Which surface of the target does the binder cover? It covers a patch of L-dopachrome isomerase from Multicrustacea built from two helices and the loops beside them. One helix supplies Lys12 to Asp18 and Thr22, the other Glu85 to Leu88, and the loops add Asn9, Pro11, Asp45, Leu54 to Pro56, Gly89 and Pro91. The patch mixes charged side chains with greasy ones and exposed backbone. The sequence shown may be one domain of the protein.

Target sequence: MPQLEISTNIPKEKVTSDIILTLSKELTAAVGKPEQYITVRVLPDQLMSFGGTLEPCATAHIMSIGKLGIEENKAIAAKIFSAVEKLLGIPNDRMYILFNDQPSSNVGFKGTTFHQILGR

What sits on that patch? A nanobody of 118 residues, numbered, like the target, sequentially along the chain shown.

Starting binder sequence: QVQLVESGGGLVQPGGSLRLSCVDSRSLVSKYDSNWYRQAPGKERELVAALRRRGTTYYADSVKGRFTISRDNAKNTVYLQMRDLKPEDTAVYYCNLFSPRRRGRDPWGQGTQVTVSS

Predicted complex (target, then binder):
Amino acid sequence: MPQLEISTNIPKEKVTSDIILTLSKELTAAVGKPEQYITVRVLPDQLMSFGGTLEPCATAHIMSIGKLGIEENKAIAAKIFSAVEKLLGIPNDRMYILFNDQPSSNVGFKGTTFHQILGR
Amino acid sequence: QVQLVESGGGLVQPGGSLRLSCVDSRSLVSKYDSNWYRQAPGKERELVAALRRRGTTYYADSVKGRFTISRDNAKNTVYLQMRDLKPEDTAVYYCNLFSPRRRGRDPWGQGTQVTVSS
Repeated sequence: MPQLEISTNIPKEKVTSDIILTLSKELTAAVGKPEQYITVRVLPDQLMSFGGTLEPCATAHIMSIGKLGIEENKAIAAKIFSAVEKLLGIPNDRMYILFNDQPSSNVGFKGTTFHQILGR
Repeated sequence: QVQLVESGGGLVQPGGSLRLSCVDSRSLVSKYDSNWYRQAPGKERELVAALRRRGTTYYADSVKGRFTISRDNAKNTVYLQMRDLKPEDTAVYYCNLFSPRRRGRDPWGQGTQVTVSS
């Protein structure tokens, strides 16, 4: 159920498949859910700014069914900001992360919702 | 124009060492994030090591503990020291400089071949 989506002005040729798989492992560790339910997407080559400049920057969304409380989000943010800086070179003061905690009824999978899959 | 040249590749036996160099005659390496990528035949290019301007480093799990990225600002050179080389390290290695202040695509070199064979 966890999703990480990153939109960035980093060029596509710098965003390799190993970076995507490494981010998947980082999100797995950060949220503590099985990697088989995790999806990661990086949208490179985006025309975007941060603070009025076009230097490297990003916006990120993290969705999960639960596990996105106040303290959990602080810990997840620390891990994801660090991973993104290491892998993509985006400083932590040039990216926003939006956390989106969803009820199980709002996430579809296997032809139904997680409300049904989780017996809720 | 930016002229980026990788060098230091070659044929080496397993367990051996090589040091790759990346020189850019027109750019200050201190103002760029420095990256080493590699591409083996039939595989996608992968990020091997990075040195960010702020000093943070990254290493792929496959090379962690064996490879070291560094920069010599006086010589305007980026290095990749490779130790304990393995056949799976065989690839063309590319240096890439990435400036947070430069828009558009960063320059790529022609690469340097590393071959690890018994």

In the starting model, the binder's framework residues Tyr37, Glu44, Glu46 and Leu47 lie along the first helix, with Leu47 also reaching Leu87. Its CDR2 residues Arg52, Arg54, Thr56 and Tyr58 meet the stretch from Lys86 to Asp93. Its CDR3, from Asn96 to Asp106, covers Lys14 and the loop around Pro56.

How far can this be trusted? Structures and binding outcomes alike are computed, not measured, and any of them may be mistaken. Each candidate below is compared with the running best, which begins as the starting binder.

### Phe98 to Val

Is it correct to say that the F98V candidate, changed in CDR3, outperforms the running best in binding the target?

Incorrect; it is predicted to bind worse, so the starting binder stays the running best. Phe98 packs against the target's Ile10, Pro11, Lys14 and Pro56. Val98 has no reliably modelled position. A likely reason is that valine is smaller and lacks the aromatic ring, leaving less surface to cover these residues.

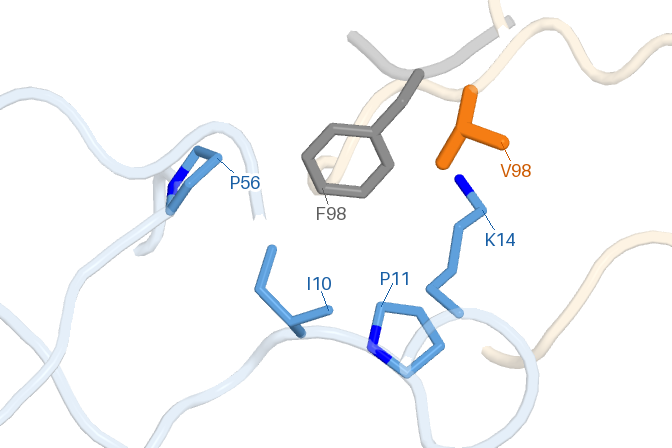
Close-up of F98V, with the old side chain in gray, the new one in orange and the target's Ile10, Pro11, Lys14 and Pro56 in blue. The close-ups each come from a single predicted structure, whose polar contacts are dashed; some don't hold up in repeat predictions, and the text doesn't count them.

### Phe98 to Trp

Does F98W strengthen or weaken the complex with the target?

It strengthens it, by prediction, and becomes the running best. Trp98 keeps all four of Phe98's partners: Ile10, Pro11, Lys14 and Pro56. Elsewhere, the binder's Arg103 loses its packing on Leu54. The gain probably comes from tryptophan's larger aromatic surface against the same neighbours.

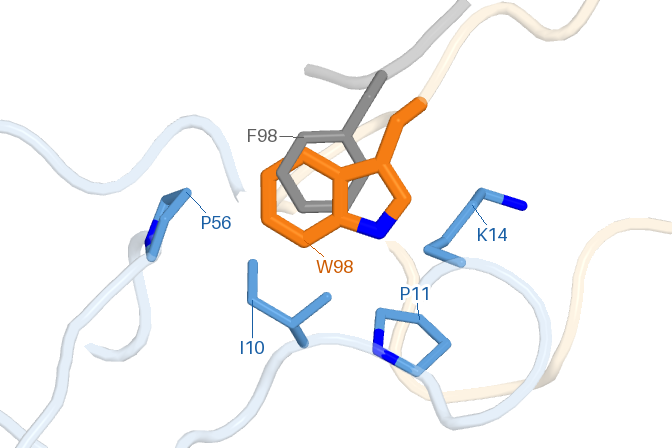
Close-up of F98W with the target's Ile10, Pro11, Lys14 and Pro56.

### Pro100 to Tyr

Does P100Y, also in CDR3, make the binder–target association less stable?

No, the association is predicted to become more stable, and the change is carried forward. Tyr100 packs on Glu55 and Pro56 of the target, just as Pro100 does in the running best. What is new is a salt bridge from the binder's Asp106 to the target's Lys14. That pairing of opposite charges may contribute, but the contacts at position 100 itself don't account for the gain.

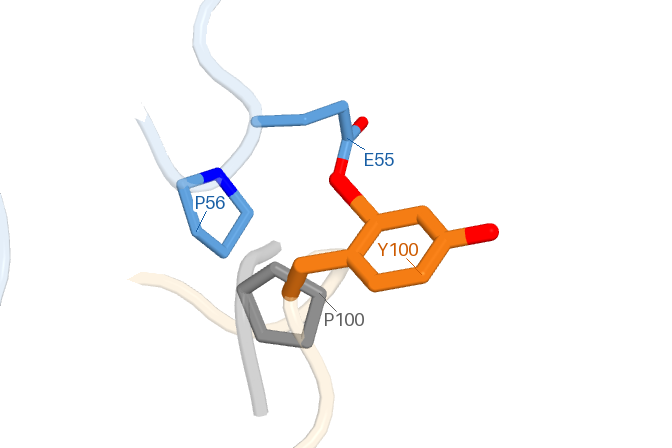
Close-up of P100Y with the target's Glu55 and Pro56.

### Tyr100 to Val

How does the Y100V candidate fare against the target compared with the running best?

It fares about equally in the prediction, so Tyr100 stays. Val100 still touches Glu55 but trades Pro56 for Leu54, while the binder's Asn96 now packs on Lys14. The edge of this loop seems to accept a modest greasy side chain as readily as an aromatic one.

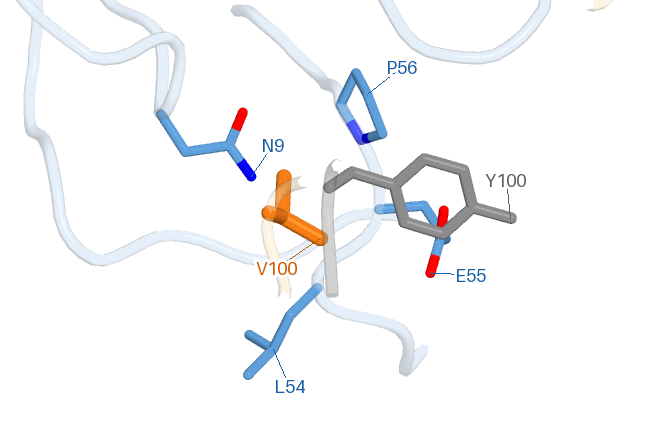
Close-up of Y100V, the old binder laid onto the new pose, with the target's Asn9, Leu54, Glu55 and Pro56.

### Arg52 to Leu

I only have budget for variants that improve binding. Does R52L, in CDR2, qualify?

It doesn't; predicted binding drops by a large margin, and the running best is unchanged. The side chain of Arg52 hydrogen-bonds to the backbone of Glu85, Lys86 and Leu87 and packs on Gly89. Leu52 has no dependable placement. Leucine's side chain can't hydrogen-bond, which plausibly leaves that backbone unsatisfied.

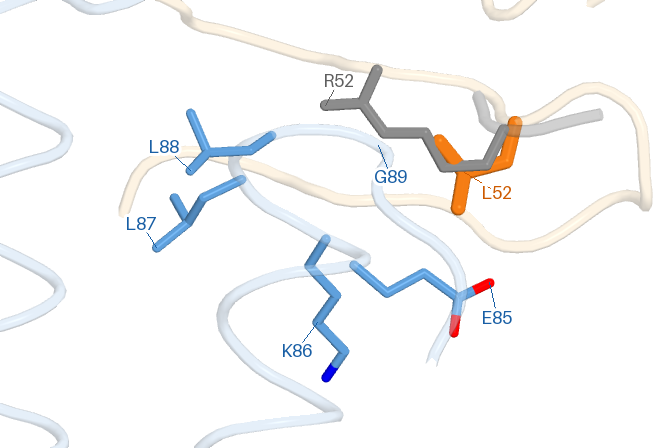
Close-up of R52L, the variant laid onto the earlier design's pose, with the target's Glu85, Lys86, Leu87, Leu88 and Gly89.

### Arg52 to Lys, Arg54 to Gly

Is it correct to say that the R52K/R54G candidate outperforms the running best?

Incorrect; it is predicted to do far worse and is set aside. Arg52 holds the 85–87 backbone, while Arg54 packs on Pro91 and forms a salt bridge with Asp93. Neither Lys52 nor Gly54 is placed with confidence. Lysine keeps the positive charge at 52 and glycine removes the one at 54, but with both changes made together, the loss can't be assigned to either.

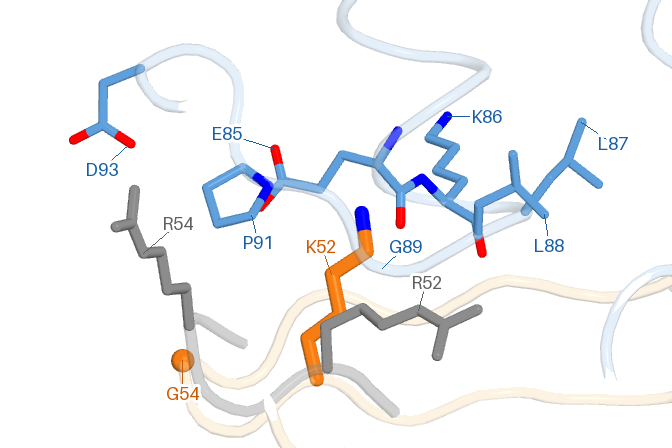
Close-up of R52K/R54G, the variant laid onto the earlier design's pose, with the target's Glu85, Lys86, Leu87, Leu88, Gly89, Pro91 and Asp93.

### Arg52 to Asp, Thr57 to Tyr

Does R52D/T57Y strengthen or weaken the complex with the target?

It is predicted to weaken it severely, so the running best stands. Arg52 has its hydrogen bonds to the 85–87 backbone to lose, whereas Thr57 only grazes Lys86. The model settles on no position for Asp52 or Tyr57. Asp52 reverses the charge close to the target's Glu85, a plausible source of trouble, though Tyr57 could share the blame.

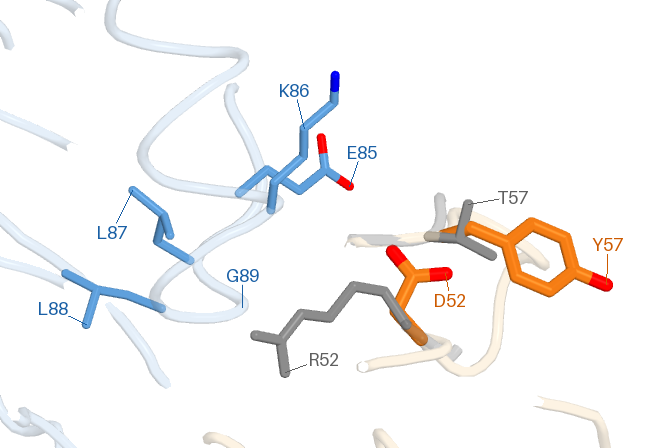
Close-up of R52D/T57Y, the variant laid onto the earlier design's pose, with the target's Glu85, Lys86, Leu87, Leu88 and Gly89.

### Arg52 to Met

Does R52M make the binder–target association less stable?

Yes, much less stable by prediction, and Arg52 is kept. Met52 does find partners, packing on Leu88 and Gly89, but the binder sits in a different pose and the hydrogen bonds to the backbone of Glu85, Lys86 and Leu87 are gone. Greasy contact apparently doesn't make up for arginine's polar, charged group.

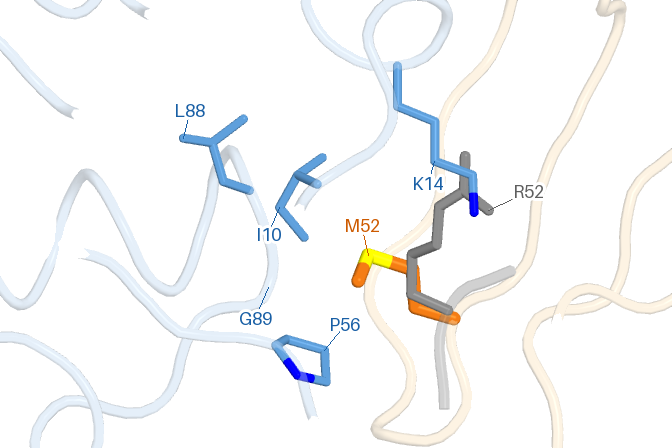
Close-up of R52M, the old binder laid onto the new pose, with the target's Ile10, Lys14, Pro56, Leu88 and Gly89.

### Asp33 to Gln, Thr56 to Ile

How does the D33Q/T56I candidate, changed in CDR1 and CDR2, fare compared with the running best?

It fares better in the prediction, and both changes are carried forward. Asp33 only brushes Gly89; Gln33 packs on it and hydrogen-bonds to its backbone through the side chain. Ile56 packs on Lys86, as Thr56 does. Around them, the binder's Arg52 gains packing on Lys86, Arg103 on Asn9 and Arg105 on Pro11, while Arg54 loses Pro91 and Asp93 and Trp98 loses Ile10. Gln33's new hydrogen bond is a reasonable candidate for the gain, but the two changes are not separated.

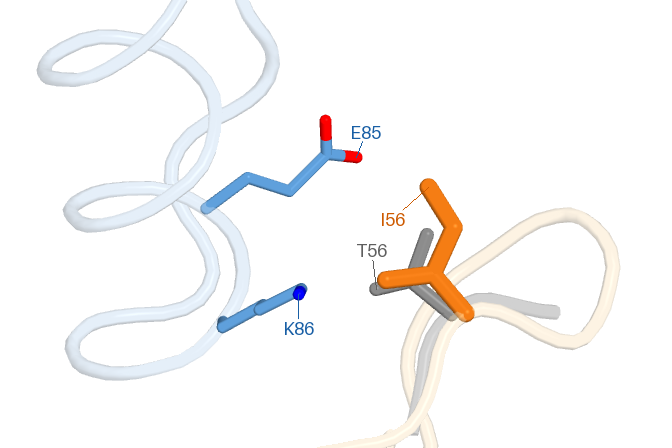
Close-up of T56I with the target's Glu85 and Lys86.

### Arg105 to Lys

I only have budget for variants that improve binding. Does R105K, in CDR3, qualify?

It doesn't; predicted binding is flat, and Arg105 remains. Arg105 packs on Pro11 and Glu13 and forms a salt bridge with Asp45, while Lys105 just skims Glu13. Lost contacts alone would suggest a penalty. Perhaps the positive charge, which lysine keeps, is what matters near these acidic residues.

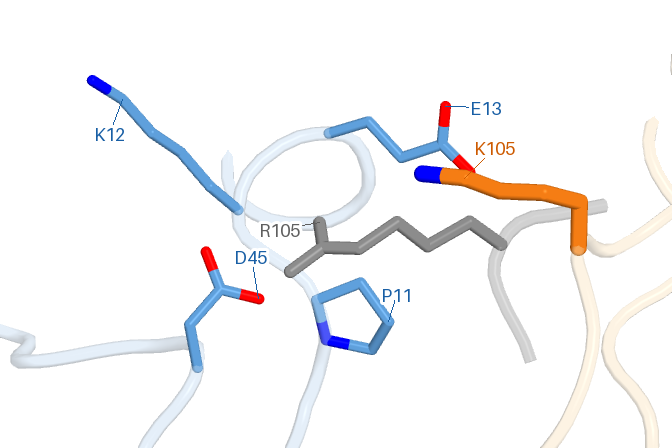
Close-up of R105K with the target's Pro11, Lys12, Glu13 and Asp45.

### Tyr58 to Val, Asn96 to Met

Is it correct to say that the Y58V/N96M candidate outperforms the running best?

Incorrect; it is predicted to fall far behind, and the running best holds. Tyr58, in CDR2, packs on Lys86 and Leu87. Asn96, in CDR3, has no steady partner on the target at this stage. Neither Val58 nor Met96 is placed reliably. Losing the aromatic ring of Tyr58 is the more obvious cost, but this pair can't prove it.

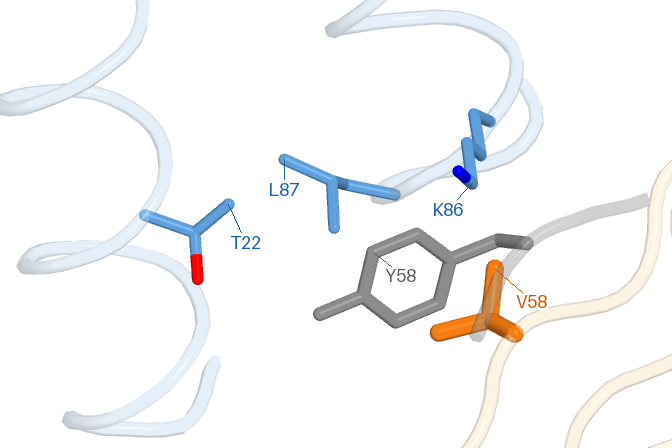
Close-up of Y58V, from the Y58V/N96M candidate, with the target's Thr22, Lys86 and Leu87.

### Tyr58 to Val

Does Y58V alone strengthen or weaken the complex with the target?

It weakens it greatly, according to the prediction, so Tyr58 stays. Again the packing on Lys86 and Leu87 has no confident replacement. This single change is enough for a large predicted loss, probably because valine is smaller and has no ring to lay against those residues. What N96M does by itself remains unknown.

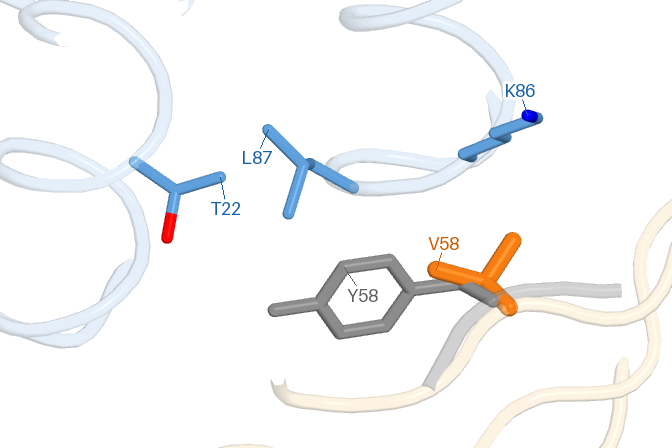
Close-up of Y58V, the variant laid onto the earlier design's pose, with the target's Thr22, Lys86 and Leu87.

### Asp106 to Tyr

Does D106Y, late in CDR3, make the binder–target association less stable?

Yes, far less stable in the prediction, and the running best is retained. Asp106 merely grazes Glu13 and Lys14, and Tyr106 has no trustworthy position. So slight a contact doesn't explain so large a drop. Swapping a small negative side chain for a bulky neutral one near Lys14 may be part of it.

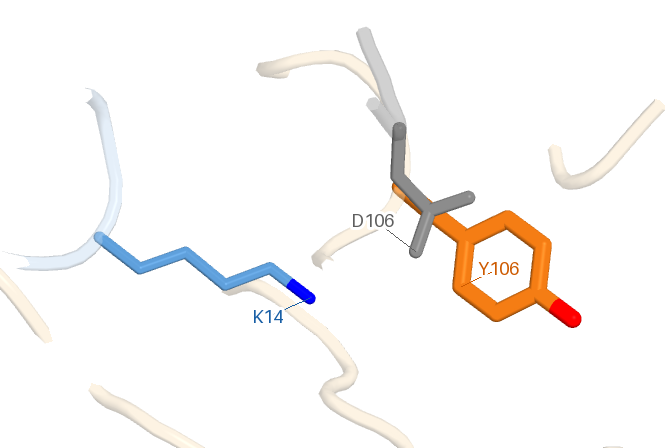
Close-up of D106Y, the variant laid onto the earlier design's pose, with the target's Lys14.

### Arg103 to Lys, Asp106 to Ser

How does the R103K/D106S candidate fare compared with the running best?

It is predicted to fare far worse and goes no further. Arg103 packs on Asn9 and its side chain hydrogen-bonds to the backbone of Leu54; Asp106 has only its light touch on Glu13 and Lys14. Lys103 and Ser106 both lack a confident placement. Lysine preserves the charge at 103 and serine removes the one at 106, but the pair doesn't show which change does the damage.

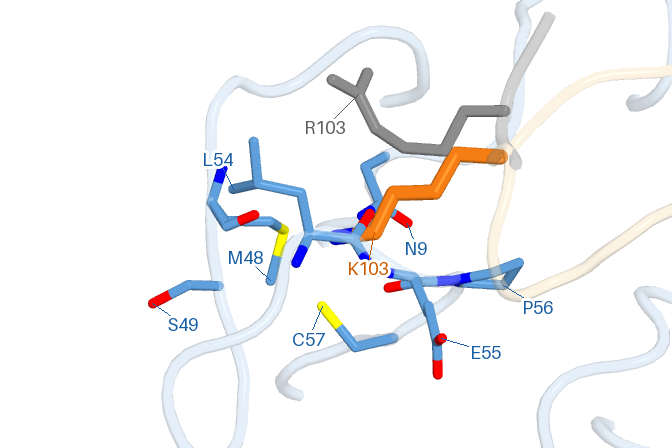
Close-up of R103K, the variant laid onto the earlier design's pose, with the target's Asn9, Met48, Ser49, Leu54, Glu55, Pro56 and Cys57.

### Trp98 to Tyr

I only have budget for variants that improve binding. Does W98Y qualify?

It doesn't; predicted binding goes down, and Trp98 is kept. Trp98 now packs on Lys14 and Leu88, while Tyr98 packs on Ile10, Lys14 and Pro56. Other binder residues shift too: Asn96 hydrogen-bonds to Lys14 and Tyr100 packs on Glu55 and Pro56, but Arg103 loses Asn9. The tally of contacts doesn't explain the decline; tyrosine's smaller aromatic surface might.

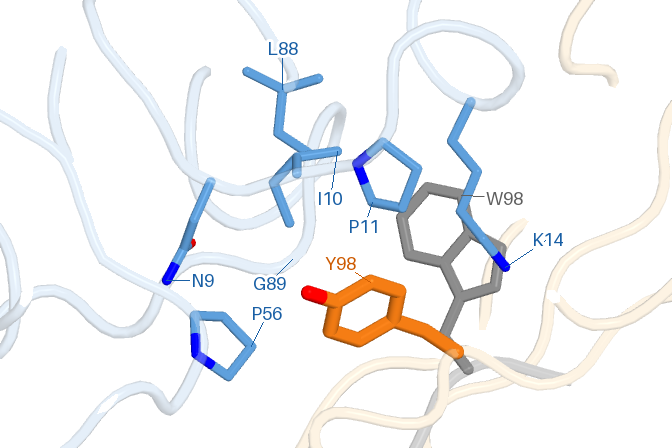
Close-up of W98Y with the target's Asn9, Ile10, Pro11, Lys14, Pro56, Leu88 and Gly89.

### Tyr58 to Asp, Arg102 to Thr

Is it correct to say that the Y58D/R102T candidate outperforms the running best?

Incorrect; it is predicted to underperform badly, leaving the running best in place. Tyr58 supplies packing on Lys86 and Leu87, whereas Arg102 scarcely meets Pro56. Neither Asp58 nor Thr102 gets a dependable position. Aspartate offers no aromatic surface for Leu87, a likely handicap, though the part played by R102T is unresolved.

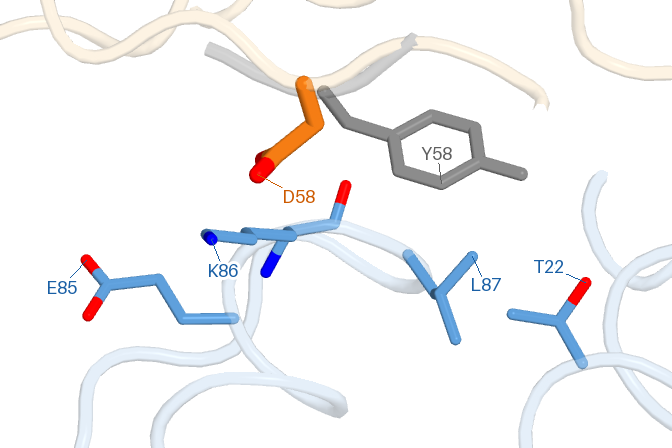
Close-up of Y58D, the variant laid onto the earlier design's pose, with the target's Thr22, Glu85, Lys86 and Leu87.

### Arg52 to Asn

Does R52N strengthen or weaken the complex with the target?

It weakens it heavily, by prediction, and Arg52 survives. In the running best Arg52 hydrogen-bonds to the backbone of Glu85, Lys86 and Leu87 and packs on Lys86 and Gly89. Asn52 is not confidently placed. Asparagine can hydrogen-bond, but it is shorter and uncharged, so it probably can't cover the same ground.

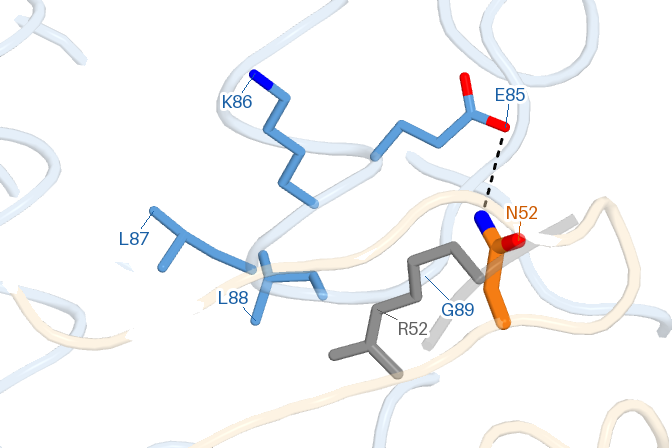
Close-up of R52N with the target's Glu85, Lys86, Leu87, Leu88 and Gly89.

### Arg103 to Leu, Gly104 to Tyr

Does R103L/G104Y make the binder–target association less stable?

No, its predicted stability is about the same, and the running best is not replaced. Leu103 keeps packing on Asn9 and adds Pro56, but gives up Arg103's hydrogen bond to the backbone of Leu54. Tyr104 grazes Pro11 and Lys14 just as Gly104 does. Greasy packing may offset the lost hydrogen bond, although the two changes could also be masking each other.

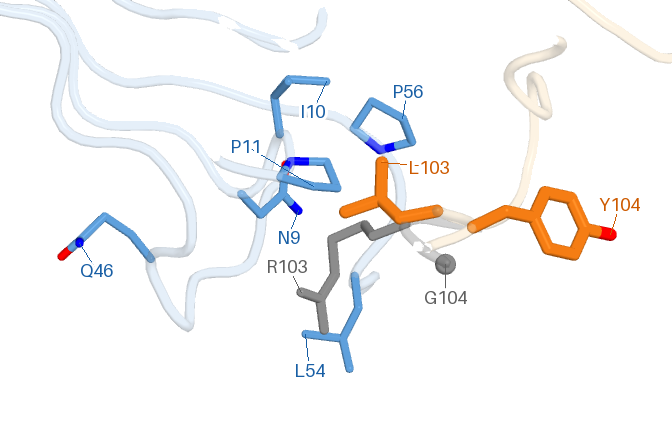
Close-up of R103L/G104Y with the target's Asn9, Ile10, Pro11, Gln46, Leu54 and Pro56.

### Arg105 to Pro

How does the R105P candidate fare compared with the running best?

It is predicted to fare worse, so Arg105 stays. The packing on Pro11 and Glu13 and the salt bridge with Asp45 disappear, and Pro105 makes no steady contact with the target. The binder's Ile56 picks up Glu85 in exchange. Losing the positive charge beside acidic Glu13 and Asp45 is the likely cost.

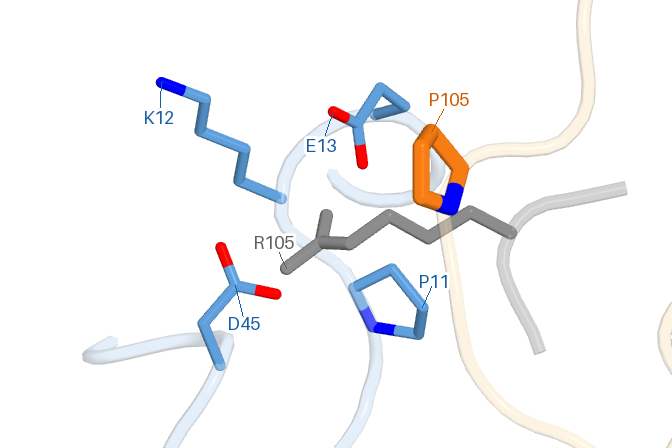
Close-up of R105P with the target's Pro11, Lys12, Glu13 and Asp45.

### The best design

Which design comes out on top? The one carrying D33Q, T56I, F98W and P100Y, predicted to bind far better than the starting binder, with a confidently modelled interface.

Final binder sequence: QVQLVESGGGLVQPGGSLRLSCVDSRSLVSKYQSNWYRQAPGKERELVAALRRRGITYYADSVKGRFTISRDNAKNTVYLQMRDLKPEDTAVYYCNLWSYRRRGRDPWGQGTQVTVSS

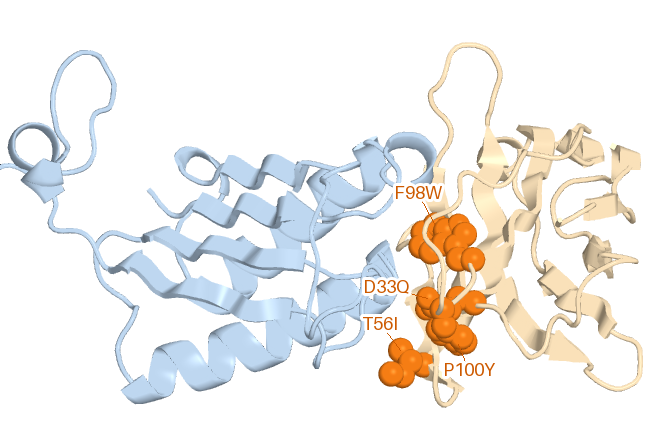
The whole final complex, with the target in pale blue, the binder in pale orange and the side chains that differ from the start as orange spheres.

### What this target wants from a binder

Which positions carry the interface, and what does each need? The predictions most firmly favor arginine at 52, facing the backbone of Glu85 to Leu87. Leucine, methionine and asparagine each cost a great deal there on their own, and the pairs containing lysine or aspartate fare just as badly. Position 58 wants tyrosine against Lys86 and Leu87; valine alone is very costly, and aspartate fails in a pair.

Position 98 wants a large aromatic. Tryptophan is predicted to beat phenylalanine and tyrosine, and valine falls below phenylalanine. Position 105 favors a positive charge near Glu13 and Asp45: lysine matches arginine, and proline does not.

Where is there more freedom? At 100, tyrosine improves on proline, yet valine does as well as tyrosine, so an aromatic ring isn't essential. At 103, leucine is tolerated alongside G104Y, so arginine may not be indispensable. Glutamine at 33 and isoleucine at 56 help as a pair, with their shares unknown.

What should be avoided? Chiefly, trading away Arg52 or Tyr58. Replacing Asp106 also looks risky: tyrosine is very costly, and serine appears in a failing pair, though the contacts don't show why. The framework residues Tyr37, Glu44, Glu46 and Leu47 hold the first helix in the final model, but no change tests them, so keeping them is the cautious choice.